Designing a nanobody against a Knr4/Smi1-like protein

The site on this Knr4/Smi1-like domain-containing protein from Actinomycetes poses a mixed chemical problem. It consists mostly of loops, where aromatic rings and prolines lie among acidic side chains, so a binder must cover nonpolar surface while leaving charged groups with water or a partner. All structures and binding effects described here are computed, and none has been tested by experiment.

Target sequence: MVGKRWWTVMEFGEFDALVLRTREGLRTQDYPEGFFPFDSWRSSEEEIERVEQELDVRLPGQYKEFMVRHGGGAFLFVDLLPVVAPGPRAEDLVSVNRDSLRETGFLAVAPVGTGDWWGFTLTGTECDEAVDLRSHDDGLREREAPGFLDFLVRHGLGCDS

Starting nanobody (VHH): QVQLVESGGGLVQAGGSLRLSCAASRRTSSISLMAWFRQAPGKEREFVAKIILSTGATTYGDSVKGRFTISRDNAEYLVYLQMDSLKPEDTAVYYCAAEARIYIGGRLVPQVYWGQGTQVTVSS

Modelled complex:
Amino acid sequence: MVGKRWWTVMEFGEFDALVLRTREGLRTQDYPEGFFPFDSWRSSEEEIERVEQELDVRLPGQYKEFMVRHGGGAFLFVDLLPVVAPGPRAEDLVSVNRDSLRETGFLAVAPVGTGDWWGFTLTGTECDEAVDLRSHDDGLREREAPGFLDFLVRHGLGCDS
Amino acid sequence: QVQLVESGGGLVQAGGSLRLSCAASRRTSSISLMAWFRQAPGKEREFVAKIILSTGATTYGDSVKGRFTISRDNAEYLVYLQMDSLKPEDTAVYYCAAEARIYIGGRLVPQVYWGQGTQVTVSS
């Protein structure tokens, strides 16, 4: 108990268990198969590397592993940009960030729905591991979670981590 | 409460095209995604397509991929299903659906709403 409260950044083992439990709980609500609120638009490591080169950034390790294992799209209460769009009209990591990244120092990964974005703050070309909220009104940032999996548990699954 | 209104159904010859529309009420700013389903007589309801309104990302059922296109307009909460290369097996009632994120008992929950459906009949 003590170690988890003070030292634990969410790890994939614990994260995957929470996701499975949440998905099982939702299936009792008779969701239509294709409408189930978890998508899986996965990206290959090669596709992710190409996007990192195109944007001239280094993405956080948890984010990259998540996109390989789970993928973008709906994650219950959060809509994640796919790394590469599944079609020509869809937004993806590149299309949303290409023109704003240098100006803002911020890589957007999920829209809040108010014009604000959740994403990673950059230092040089390196994305911070923490997830911040960037306000569209003034560009101010607020720390939302210490890592991408913690963010998904808190805002996607609606759990306290 | 979300209200969904479908339009554009009808009779079309095989090989033809048809465009369905679905409008959601303005009180539905909490809608996160919209989708089309269909149900042929004696069969279970089948997923056709969905679109995440915030990103434009789309997903298609295997039986319609490459022939159908779901899209949104810039006004939001209005989606279309463009159906090309129609086949007799596409004959069904097509239902619009939406997921809204609403508070129930102080918790945020996803809630699915359905339209009344519109008939599409494809003659050989």

Numbering is sequential along each chain and follows no antibody scheme. In the starting model, CDR1, CDR3 and framework residues surround target Phe35. Binder Lys50 and Arg101 form salt bridges with target Asp39 and Asp79, respectively. Each round applies one or more swaps to the reference, meaning the best design so far.

1. Once G56F in CDR2 and V109M in CDR3 are made, the predicted interaction with the target is about as strong as in the reference. Binder Gly56 only grazes target Arg89 and Ala90, whereas phenylalanine rests against target Glu91. Binder position 109 stays peripheral, with methionine brushing target Gln29 as well as Phe77. The added bulk brings no net benefit, and neither swap is kept.

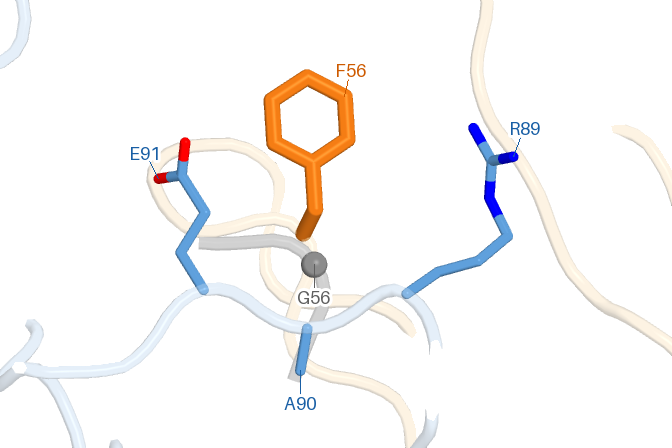
G56F near target Arg89, Ala90 and Glu91, with the old side chain in gray, the new one in orange and target residues in blue. These views use one predicted model apiece and draw its polar contacts as dashes; only those that persist from model to model count as bonds in the text.

2. If S32A is introduced into CDR1, binding is expected to stay about the same. The serine has no consistent target partner, and alanine only skims target Asp79. The hydroxyl appears to contribute little, and the reference stands.

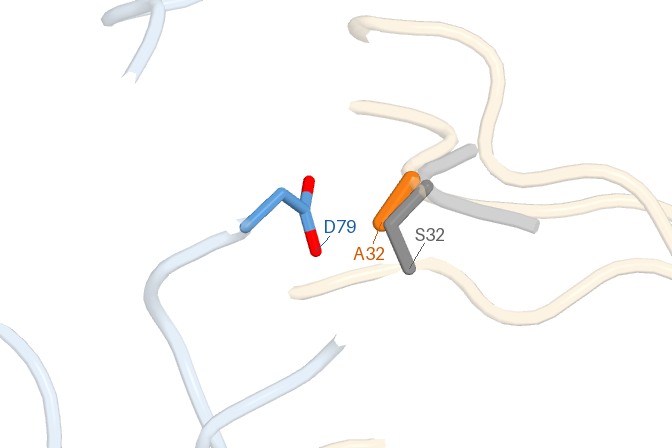
S32A beside target Asp79.

3. With I52T in place in CDR2, the binder roughly matches the reference in predicted binding. Isoleucine lies against target Trp41, Gly73, Ala74 and Asp79, while the smaller, more polar threonine retains only Asp79. Binder Ala97 also loses contact with target Phe35. The contacts do not explain why these losses cost so little. The binder keeps Ile52.

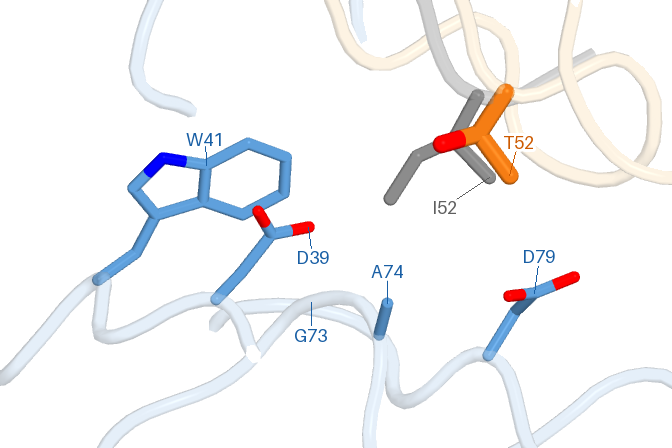
I52T among target Asp39, Trp41, Gly73, Ala74 and Asp79.

4. The T55N variant is one to drop, as it is predicted to bind worse. In CDR2, Thr55 sits against target Leu81 and Pro111 and shares a backbone-to-backbone hydrogen bond with target Glu91. The variant cannot be placed reliably, so its contacts are unknown. Threonine's methyl group and β-branching may support local packing and backbone shape in a way asparagine cannot.

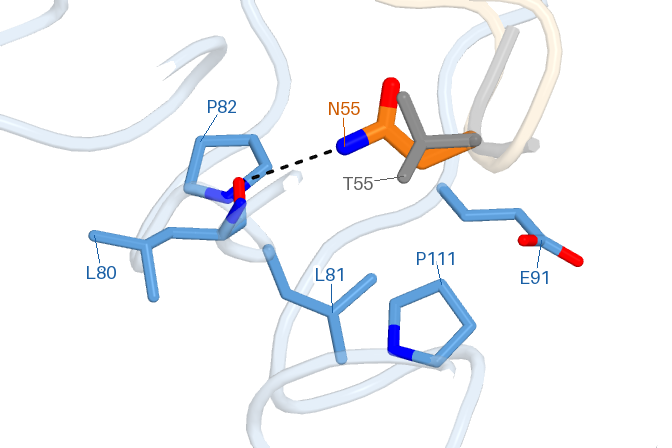
T55N with target Leu81, Glu91 and Pro111.

5. The modelled interface after L33S in CDR1 is plausibly more stable. Leucine presses on target Phe35, which serine hardly reaches. Binder Lys50 now settles against that ring, while binder Thr55 loses contact with target Leu81. One reading is that a smaller side chain relieves crowding around the ring and lets the lysine approach. L33S enters the reference.

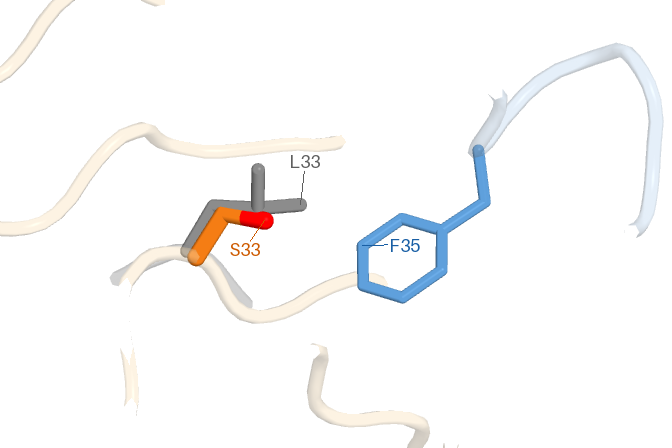
L33S beside target Phe35.

6. Introduced together, M34L in CDR1 and T55E in CDR2 are a large setback for predicted binding. Binder Met34 only brushes target Phe35, while binder Thr55 contacts target Pro111 and hydrogen-bonds to the Glu91 backbone. The variant has no dependable pose. A glutamate may be repelled by target Asp79 and Glu91, but the effects of the two swaps cannot be separated. Both are discarded.

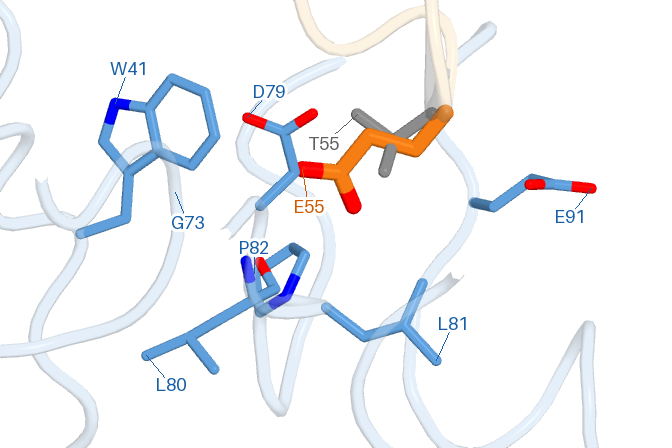
T55E, overlaid on the reference pose, near target Asp79, Leu81 and Glu91.

7. Once A57I is made in CDR2, the computed interaction remains on a par with the reference. Alanine touches target Trp41, and isoleucine keeps that contact while extending to target Pro82. The extra nonpolar contact yields no clear advantage, so the binder retains Ala57.

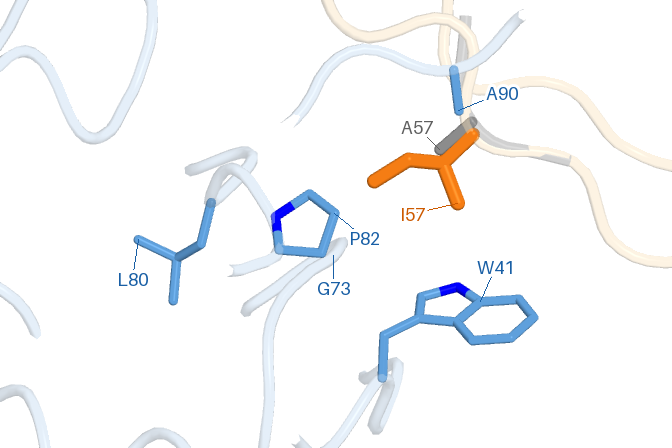
A57I near target Trp41 and Pro82.

8. If S33V is introduced into CDR1, binding is predicted to weaken. Valine restores close contact with target Phe35, binder Lys50 loses its contact with the ring, and binder Thr55 regains target Leu81. This reverses the changes of round 5 and supports the idea that bulk here competes with the lysine. Serine stays.

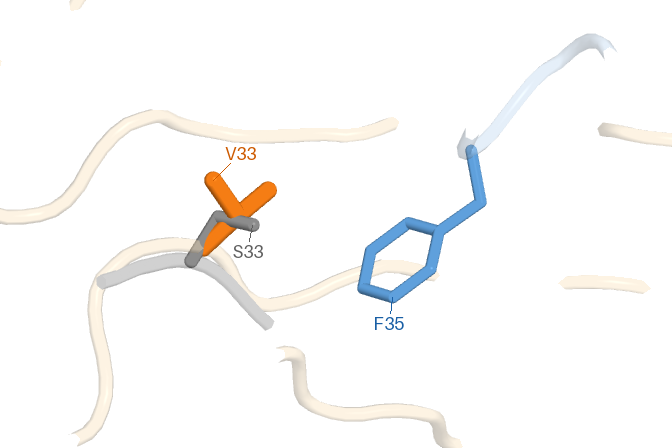
S33V beside target Phe35.

9. With R101E and L108S in place in CDR3, the binder falls far below the reference in predicted binding. Binder Arg101 pairs with target Asp79 and hydrogen-bonds to the backbone of target Leu76 and Phe77. Both it and binder Leu108 also lie against Phe77. No trustworthy pose emerges for the variant. Charge reversal beside an aspartate and loss of nonpolar cover are both plausible causes, though neither is isolated. The reference is unchanged.

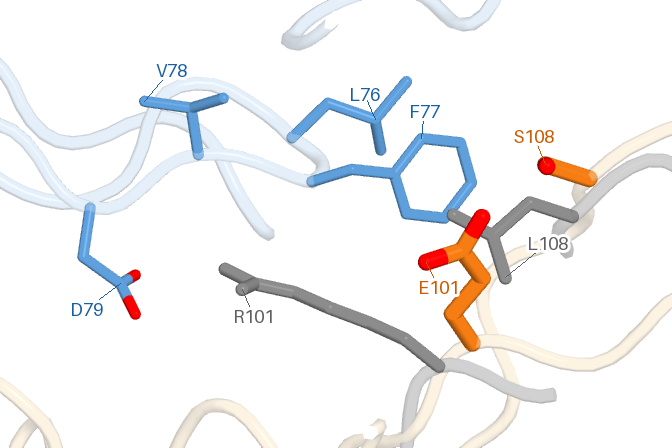
R101E and L108S with target Leu76, Phe77, Val78 and Asp79.

10. The variant carrying S33K in CDR1 and E99F in CDR3 is dropped, with weaker predicted binding. Binder Ser33 grazes target Phe35, while binder Glu99 contacts that ring and hydrogen-bonds to target Tyr31. The variant's placement is too uncertain to give contacts. Two large side chains may overcrowd this area, but either swap could be responsible.

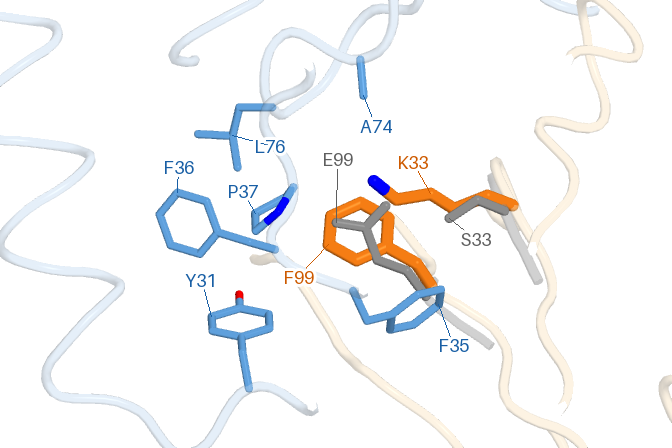
S33K and E99F around target Tyr31, Phe35, Phe36 and Pro37.

11. The modelled interface after E99I in CDR3 is plausibly far more stable. Glutamate lies against target Tyr31 and Phe35, whereas isoleucine gives up the Tyr31 hydrogen bond and nestles against target Phe35, Phe36 and Pro37. Binder Ser33, Ser54 and Thr55 gain packing with target Phe35, Asp79 and Leu81, respectively, while binder Val112 leaves Phe35. Burying a carboxylate in this nonpolar patch probably costs more than its hydrogen bond repays. E99I joins L33S in the reference.

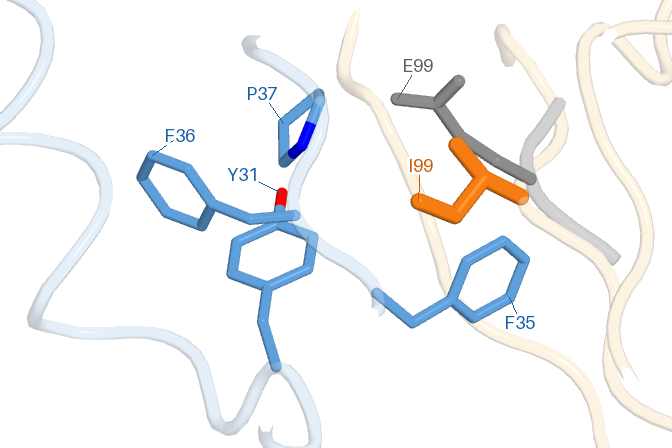
E99I with target Tyr31, Phe35, Phe36 and Pro37.

12. Introduced into this reference, A57I is a setback for predicted binding. Alanine now touches target Trp41 and Pro86, and isoleucine trades both for Pro82. Binder Thr55 also loses target Pro111, and binder Thr59 loses target Trp41. The swap is neutral in round 7, so its effect seems to depend on how the rest of the binder seats CDR2. It is not adopted in this round.

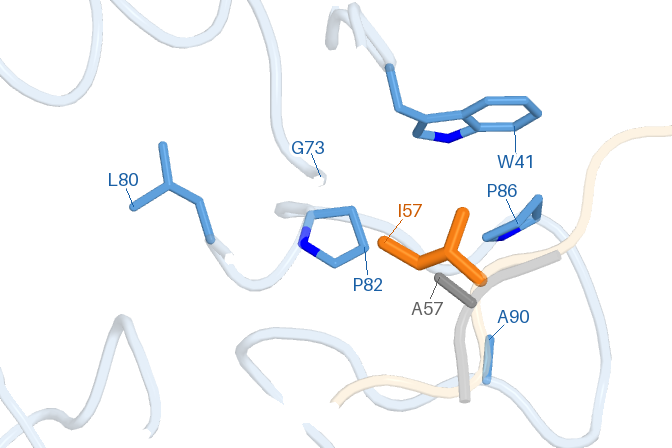
A57I near target Trp41, Pro82 and Pro86.

13. Once A57I in CDR2 and P110A in CDR3 are made, the predicted interaction is strengthened. Binder Ala110 keeps proline's backbone hydrogen bond to target Tyr31 and its contact with Pro37, but sheds packing against target Leu26, Tyr31, Leu76 and Phe77. Binder Ile57 holds target Trp41 and Pro86 while adding Pro82, and binder Arg101 gains packing and a backbone hydrogen bond at target Val78. Binder Ser54 shifts its packing from target Asp79 to Pro111, while binder Ile52 and Thr55 release target Trp41 and Leu81, respectively. Comparison with round 12 indicates that P110A helps when Ile57 is present, perhaps by letting the loops resettle, but its effect alone is untested. Both swaps are carried forward.

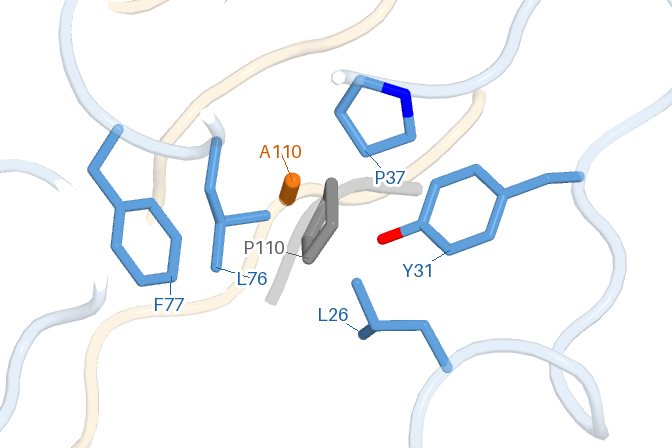
P110A among target Leu26, Tyr31, Pro37, Leu76 and Phe77.

14. If I102V is introduced into CDR3, binding is expected to change little. Neither side chain makes lasting contact with the target, which probably explains the tolerance. Binder Ile99 picks up a contact with target Pro37 that the current reference lacks, without evident benefit. The swap is not kept.

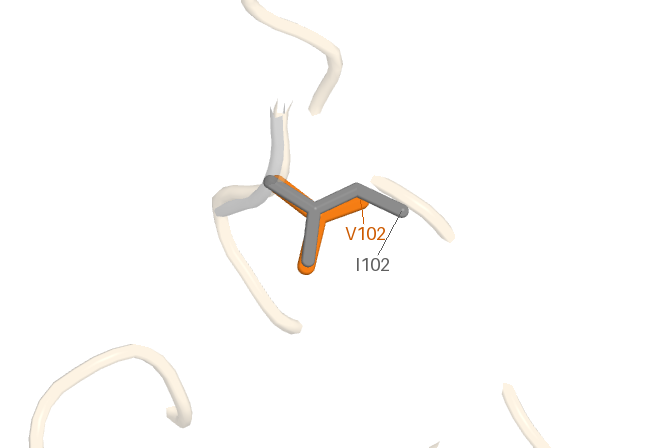
I102V, with no target residue near enough to be drawn.

15. With S32A in place in CDR1, the binder is about level with the reference in predicted binding. Serine and alanine both just skim target Asp79, and binder Ile99 again picks up target Pro37. As in round 2, the hydroxyl seems unimportant, and the reference stands.

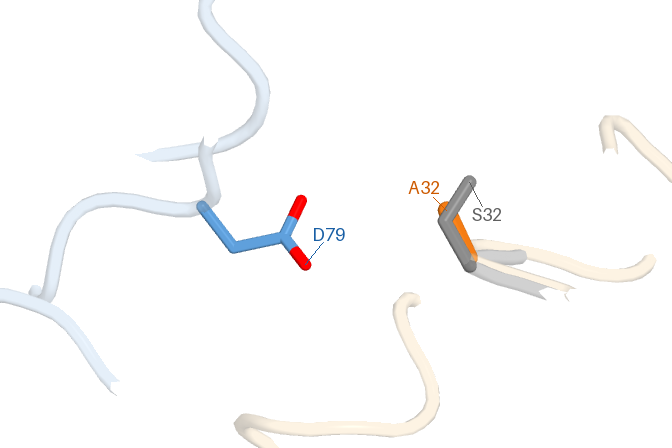
S32A next to target Asp79.

The best design overall comes from round 13 and carries L33S, A57I, E99I and P110A. It is predicted to bind far better than the starting nanobody, and its interface is modelled with confidence.

Final sequence: QVQLVESGGGLVQAGGSLRLSCAASRRTSSISSMAWFRQAPGKEREFVAKIILSTGITTYGDSVKGRFTISRDNAEYLVYLQMDSLKPEDTAVYYCAAIARIYIGGRLVAQVYWGQGTQVTVSS

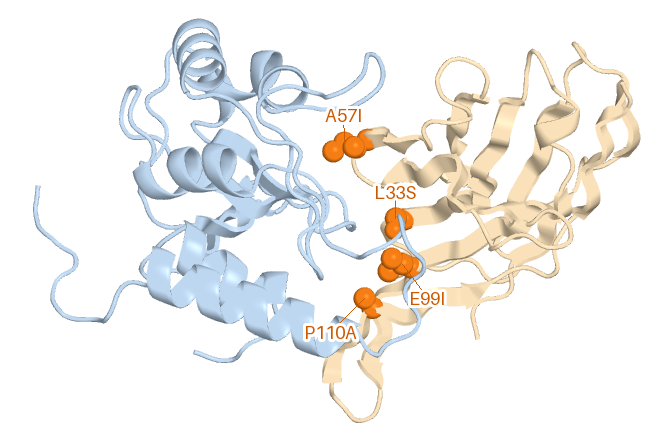
The final complex, with the target in pale blue, the binder in pale orange and the side chains that differ from the start as orange spheres.

The predictions favor a nonpolar but uncrowded enclosure for target Phe35, formed by binder Ser33, Ala35, Phe37, Lys50, Ala97 and Ile99. The clearest preferences are for an aliphatic side chain in place of the acid at binder position 99 and a small one at 33. Nearby, binder Phe37, Val112 and Trp114 cover target Pro32, and binder Leu108 covers target Phe77. Positive side chains at binder positions 50 and 101 complement target Asp39 and Asp79, with Arg101 also gripping the target backbone.

In CDR2, the models favor threonine at 55, and favor isoleucine at 57 only alongside alanine at 110 in CDR3. They argue against bulk at binder position 33 and asparagine at 55. On the less direct evidence of paired swaps, they also argue against acids at binder positions 55 and 101, close to the target's own carboxylates.